# Editing a minibinder against ribosomal protein L7/L12

The target was 50S ribosomal protein L7/L12 from Actinomycetes, possibly a single domain of it: MADEYFLLVCDDVPHDVVLTDPGTRTLDVVHVIRRLTGLSLWHSKVLAVQVPAVILAGVPQEDAESAVTALRDAGAQAEARQQPEPDLLKP

The starting design was a minibinder of 88 residues: SREVEEAESLRELLRAIRRILRRYVSREVIERVVERAREAFRMAERRAREPIRIRLIADPRRRALLVIITFRPAPGRRMRLIVLFKQN

Predicted starting complex, target first:
Amino acid sequence: MADEYFLLVCDDVPHDVVLTDPGTRTLDVVHVIRRLTGLSLWHSKVLAVQVPAVILAGVPQEDAESAVTALRDAGAQAEARQQPEPDLLKP
Amino acid sequence: SREVEEAESLRELLRAIRRILRRYVSREVIERVVERAREAFRMAERRAREPIRIRLIADPRRRALLVIITFRPAPGRRMRLIVLFKQN
Repeated sequence: MADEYFLLVCDDVPHDVVLTDPGTRTLDVVHVIRRLTGLSLWHSKVLAVQVPAVILAGVPQEDAESAVTALRDAGAQAEARQQPEPDLLKP
Repeated sequence: SREVEEAESLRELLRAIRRILRRYVSREVIERVVERAREAFRMAERRAREPIRIRLIADPRRRALLVIITFRPAPGRRMRLIVLFKQN
């Protein structure tokens, strides 16, 4: 007969940080993106001008909120979005 | 197809598990799932500072149950316990 499978995981609910508008101080925003992501200056600039852009993916709530604050302090519009629940029941 | 249900207490959670699974798995298997869910609930309860949220997602065709227990162990932190059961 079929085997049974059981999984127990405890983790932080993952959040995404989304930049929706770089605002008027784009260079300040690019430097925040670079600090948050570790990406090159060029890639950070691409993210800042191709909004909406996911700056961080799958981070804990506190980290997402801190990043949104940093982006907003640099003049941007950004938000923390809770990731959708994983569909662990798909085949 | 899929059933989605919420619970607000251990009693409601365990009742839901038994009701959902009795149609598809043996009583012995049900009680193993119940015990695992009780353990998960108690882990969350010990850490939670606010009321716990519980969601159950069942797929009878796959003999599968997903239980997601969401809790806040501290201000600005949201965690989840995921319990997945499948019988292949």

The site centered on the target's strand from D3 to D12 and its tail from E85 to P91. The binder's fourth strand ran antiparallel to that target strand, joined to it by backbone hydrogen bonds. The binder's second helix lay alongside, and its second and third strands met the tail.

Every structure and outcome here was computed, and none was measured. Each step edited the best design so far, called the reference, and was compared with it.

## 1. R32L/D59N/F85N

R32L/D59N/F85N came out far behind in the prediction, with no reliable placement on the target. The binder's helical R32 had formed a salt bridge with target E4, which leucine cannot do. Its D59 had only grazed target L89, and its F85 target E4, Y5 and F6.

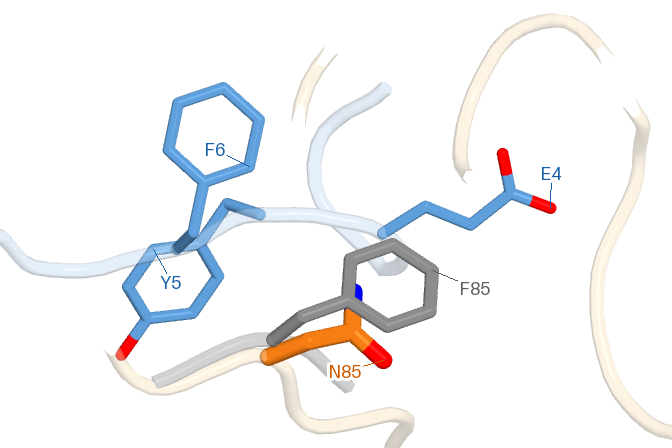
F85N beside target E4, Y5 and F6, with the old side chain gray, the new one orange and the target's residues blue. Only one of the repeated predictions is pictured each time, with dashes for its possible hydrogen bonds; the discussion ignores those that don't recur across predictions.

## 2. L81F/Q87L

This pair was computed to be strongly unfavorable, and the binding mode became uncertain. In the binder's fourth strand, L81 had rested on target L8 and C10, while Q87 hardly reached the target. A phenyl ring may have been too bulky at 81.

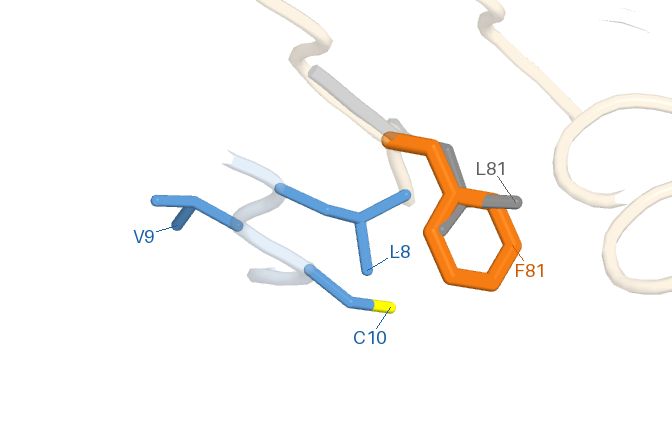
L81F near target L8, V9 and C10.

## 3. I68K/L81F/N88H

The prediction put these edits far behind, again without a dependable complex. Binder I68, in the third strand, had leaned on target E85, and binder N88 had paired its backbone with target D3. L81F was common to this step and the last, which made it a suspect without isolating it.

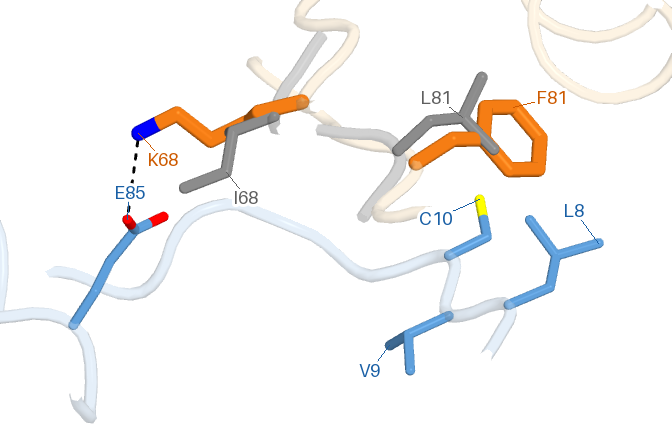
L81F and I68K with target L8, V9, C10 and E85.

## 4. R32A/L81Q

R32A/L81Q was computed to be highly unfavorable and yielded no trustworthy pose. Alanine removed the charge facing target E4, and glutamine put a polar amide where leucine had covered target L8 and C10. Either change could have been costly.

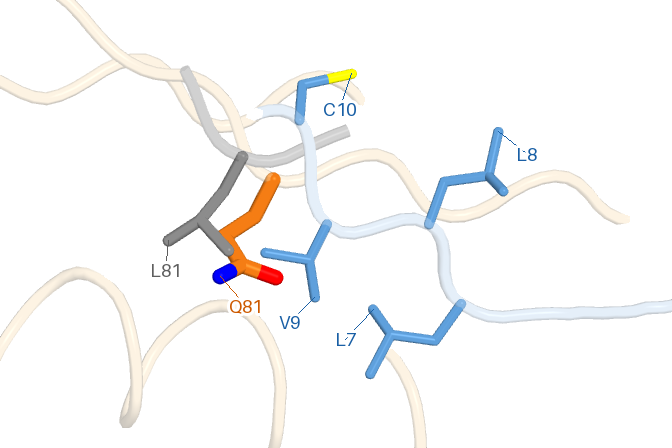
L81Q beside target L7, L8, V9 and C10.

## 5. V29P/R78K/L81V

V29P/R78K/L81V came out ahead in the prediction and became the reference. The binder's P29, in the second helix, skimmed target E4 as valine had. In the loop, K78 kept arginine's backbone bond and packing with target V13 and its hydrogen bond to target Q82.

Binder V81 still touched target L8 and C10, but now the binder's helix joined in, with E39 on L8 and M43 on both. Perhaps the smaller valine made room for it, though the three edits share the credit.

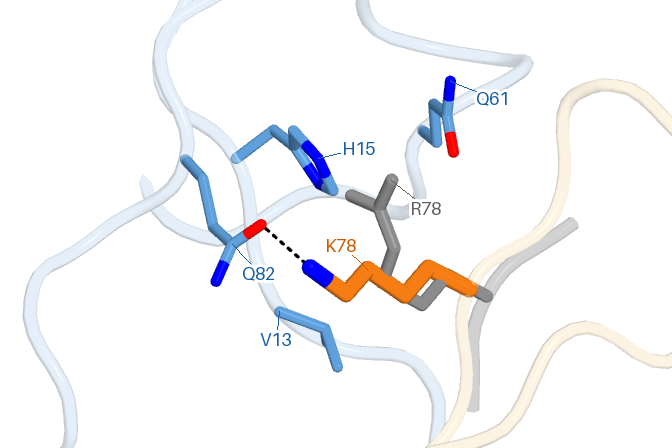
R78K among target V13, H15, Q61 and Q82.

## 6. R80Y/V83I

These fourth-strand edits fell far behind in the prediction, leaving no credible pose. Binder R80 had lain across target D11, V13 and P14 and formed a salt bridge with D11, which tyrosine could not replace. Isoleucine also added bulk where binder V83 met target F6.

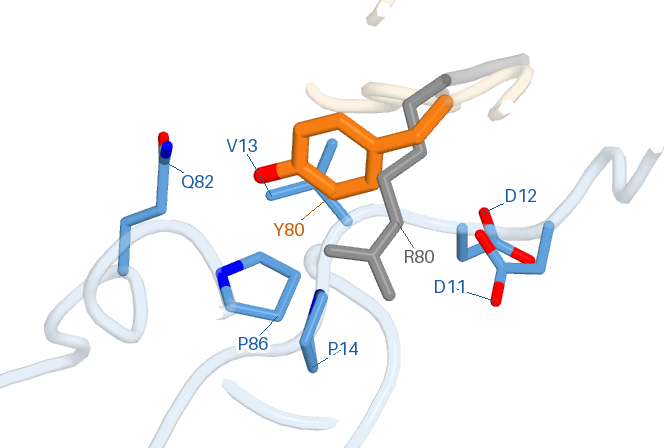
R80Y laid onto the earlier design's pose, near target D11, V13 and P14.

## 7. R55Q/M79W/L84D

The computed effect was strongly unfavorable, and the binder could not be placed with confidence. Its R55 had been salt-bridged to target E85, its M79 had touched target D11 and D12, and its L84 had packed against target Y5. Trading a positive charge and a hydrophobic residue for an amide and an acid probably suited this acidic site poorly.

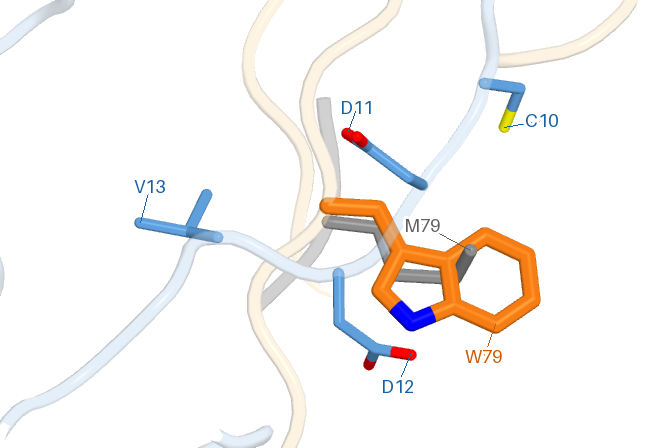
M79W laid onto the earlier design's pose, near target C10, D11, D12 and V13.

## 8. R77W/I82V

R77W/I82V came out far behind in the prediction, in a different pose. The binder's loop residue R77 had paired with target D12; tryptophan instead lay among target C10, V13, P14 and P84 to P86. Binder residue 82 left target L88 and moved its backbone bond from target V9 to L7, suggesting that the strands had slipped out of register.

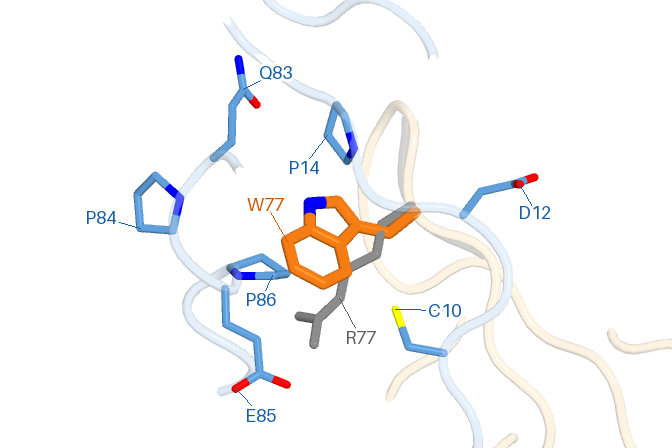
R77W with target C10, D12, P14 and Q83 to P86, the old binder laid onto the new pose.

## 9. R2L/F85Q

This pair was computed to be very unfavorable. Binder R2 had held the tail through a salt bridge to target D87 and packing on L89, which leucine merely brushed. The binder's F85 ring sat on target E4 and F6 in this reference, and glutamine scarcely reached them. Binder I57 also came off target L89.

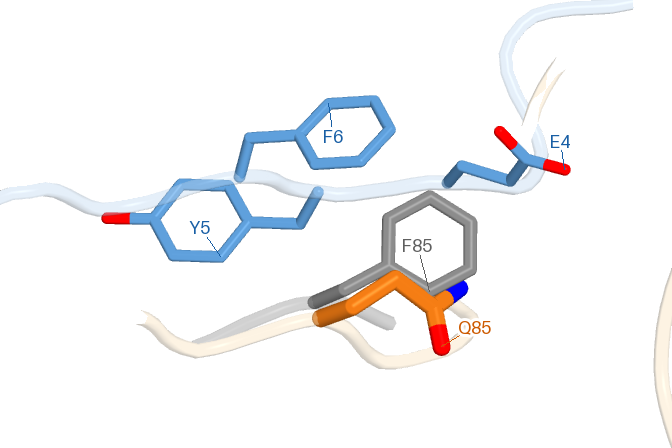
F85Q facing target E4, Y5 and F6.

## 10. R32S/D59F

R32S/D59F finished behind in the prediction. Serine touched target F6 but gave up the salt bridge to E4. Binder F59 settled on target L89, as did binder R62 and A64, while I57 left it. The binder also lost R2's bridge to target D87 and R62's contact with target P91. Added packing apparently did not make up for these losses.

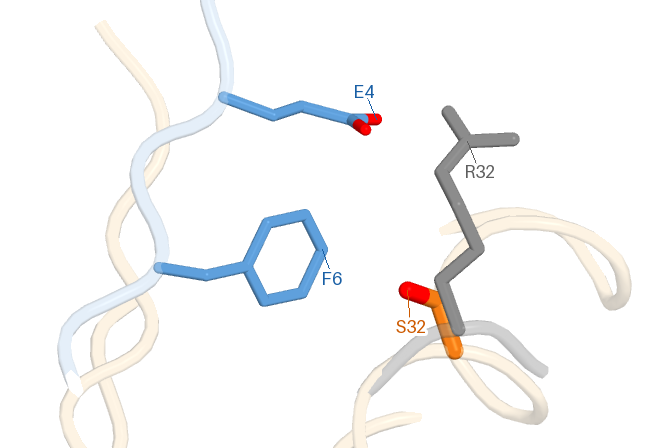
R32S near target E4 and F6.

## 11. L66N/L84M

The computation found L66N/L84M unfavorable. In the binder's third strand, L66 had covered target L88 and L89, whereas the polar asparagine reached only L89. Binder M84 kept its backbone bond but shifted its packing from target Y5 to L7 and L88. Target P91 lost its partner, so new contacts elsewhere may have reflected a less suitable fit of the tail.

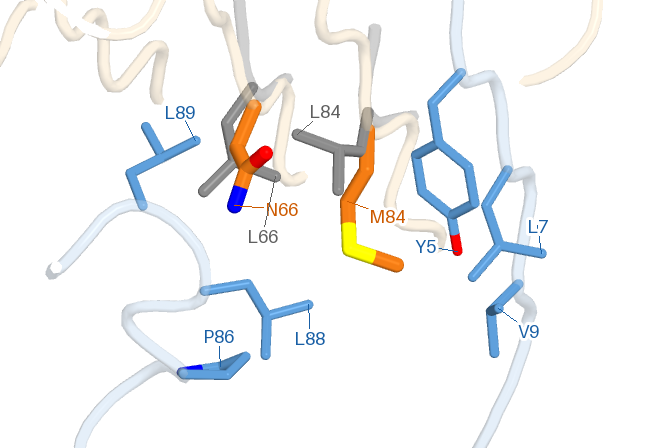
L84M and L66N around target Y5, L7, L88 and L89.

## 12. R2N/R55I/R72K

These edits landed far behind in the prediction. The binder's salt bridges from R2 to target D87 and from R55 to target E85 both vanished. Its loop residue R72 had hydrogen-bonded to target Q61, but lysine found no stable partner. Releasing both acids of the tail was a plausible cause.

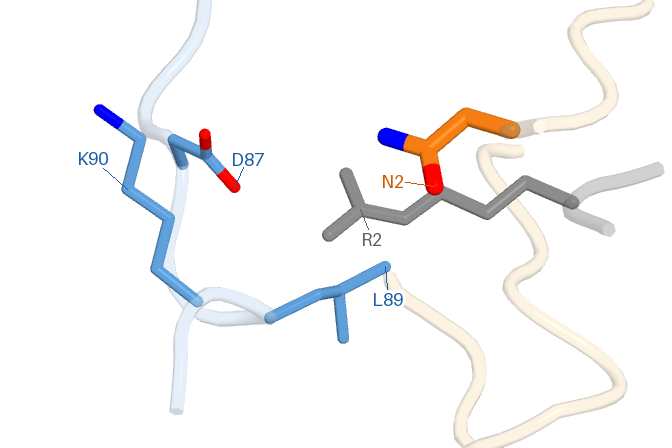
R2N beside target D87, L89 and K90.

## 13. I57T/R77D

I57T/R77D came out about level in the prediction, and the reference stayed. Binder T57 still packed against target L89. Binder D77 abandoned the salt bridge to target D12 and sat near the like-charged target E62. The contacts do not explain why this cost so little, but that bridge seemed dispensable.

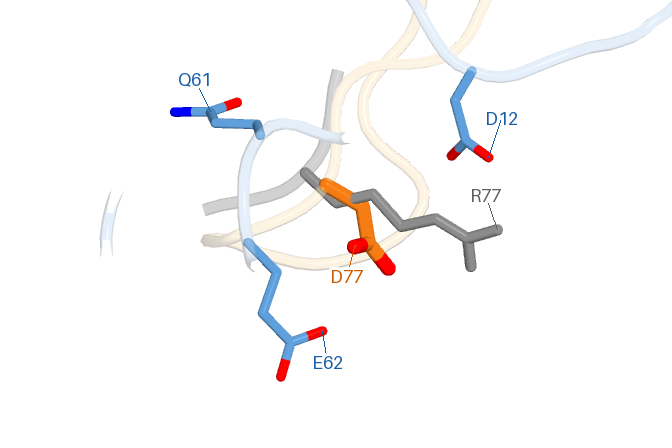
R77D near target D12, Q61 and E62.

## 14. R62K/V83P/F85I

This combination was computed to be highly unfavorable, with no convincing complex. The binder's loop residue R62 had touched target P91, and its V83 and F85 had both met target F6. Proline lacks a backbone NH and tends to disrupt sheets, so it may have distorted the pairing strand.

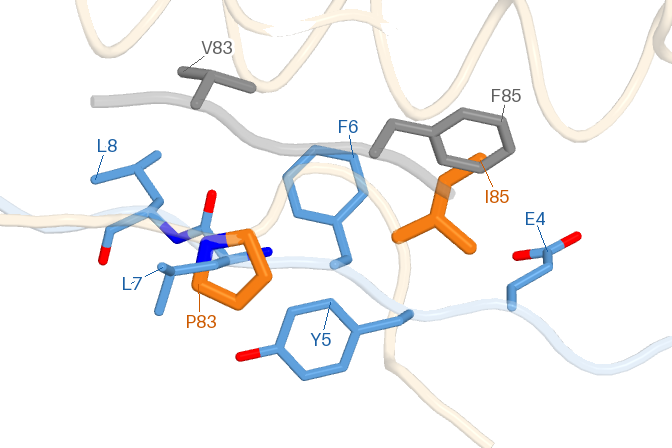
F85I and V83P laid onto the earlier design's pose, along target E4 to L8.

## 15. R36F/K86N/Q87Y

Here the variant came out behind in the prediction. The binder's helical F36 packed on target F6 as arginine had, its N86 kept the backbone bond to target Y5, and its Y87 stayed peripheral. Binder L84 moved from target Y5 to L7. These small changes explain little, although losing two positive charges near an acidic target might have mattered.

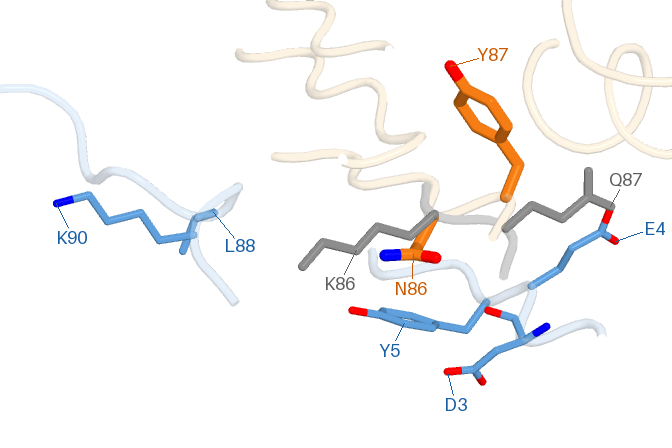
K86N and Q87Y near target D3, E4 and Y5.

## 16. R36K/V83N/F85L

A strongly unfavorable result was computed for this trio, and no pose could be trusted. All three original binder residues had packed against target F6. Altering them together, with a polar asparagine at 83, probably spoiled the cradle around that ring.

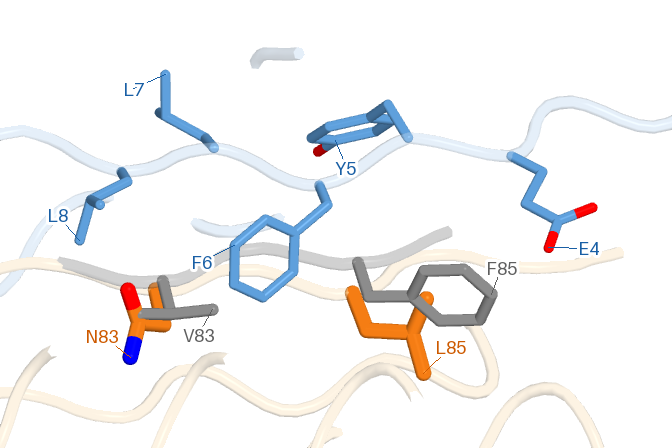
F85L and V83N along target E4 to L8.

## 17. A64D/L84F/Q87E

The prediction placed A64D/L84F/Q87E far behind. Binder F84 spread over target Y5, L88 and L89, while binder D64 reached target L89 and binder E87 target A2. However, R62 replaced R2 as the binder's partner for target D87, and binder E39 and I57 left target L8 and L89, respectively. The larger ring may have displaced the tail, and an acid against leucine was a poor chemical match.

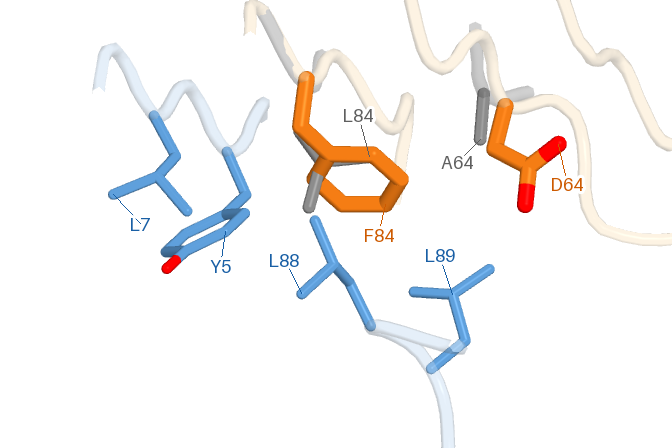
L84F and A64D with target Y5, L7, L88 and L89.

## 18. M43Y/L84Q

M43Y/L84Q was computed to be very unfavorable. The binder's helical Y43 kept target C10 but lost L8, as did binder E39. Binder Q84 left target Y5 for L7 and L88, hydrogen-bonding to the latter's backbone. Binder V83 also lost target F6, so the new bond seems to have been outweighed by poorer hydrophobic packing.

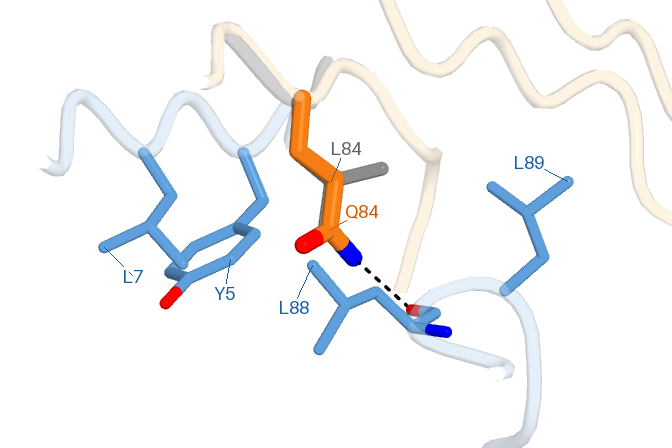
L84Q among target Y5, L7, L88 and L89.

## 19. R62Q/G76N

These loop edits came out ahead in the prediction and were kept. Binder Q62 exchanged arginine's packing on target P91 for a hydrogen bond to the backbone of target L89. Binder G76 had only skirted the target's helix, whereas N76 made a backbone-to-backbone bond with target E62. Either bond may have helped secure an edge of the interface, even as binder R80 lost target P14.

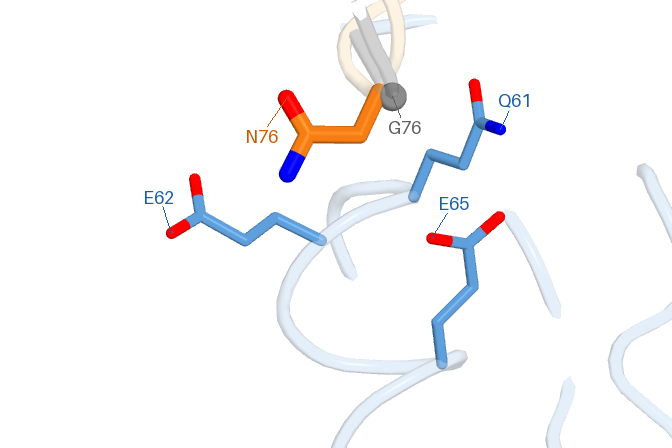
G76N beside target Q61, E62 and E65.

## What this target wants from a binder

The best design carried V29P/R62Q/G76N/R78K/L81V. It came out far ahead of the start in the prediction, with a confidently modelled interface.

Its sequence was: SREVEEAESLRELLRAIRRILRRYVSREPIERVVERAREAFRMAERRAREPIRIRLIADPRQRALLVIITFRPAPNRKMRVIVLFKQN

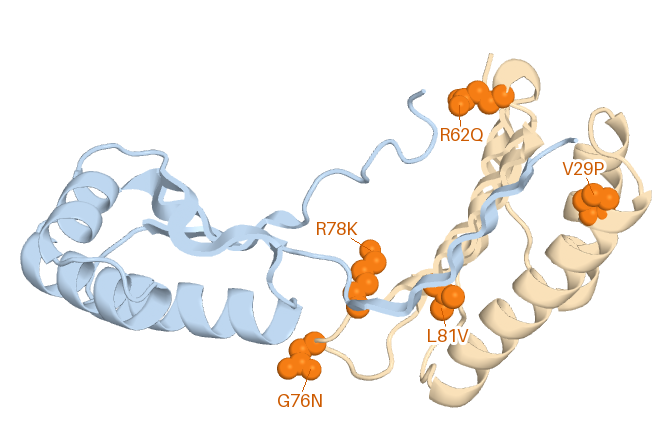
The whole final complex, with the target pale blue, the binder pale orange and the side chains that differ from the start as orange spheres.

Because edits always came in groups, the lessons for single positions are inferences. The predictions favor a regular strand in which binder positions 80, 82, 84, 86 and 88 pair with target D11, V9, L7, Y5 and D3. They favor closely fitted hydrophobic side chains along it: a compact valine at binder 81, with M43 nearby, for target L8 and C10; V83 and F85 for target F6; and L84 for target Y5. Binder I82 and L66 covered the leucines of the target's tail.

Around that core, the predictions favor arginines at binder 2, 32, 55 and 80, facing target D87, E4, E85 and D11, while the charge at 77 appeared optional. Small or mid-sized amides suited binder loop positions 62 and 76, where hydrogen bonds reached the target's backbone.

The changes to avoid, by these predictions, are removing those arginines, adding acids near the target's tail, and putting proline, polar groups or extra bulk into the hydrophobic positions of the pairing strand. Every variant that altered binder V83, L84 or F85 came out behind, even when it made new contacts.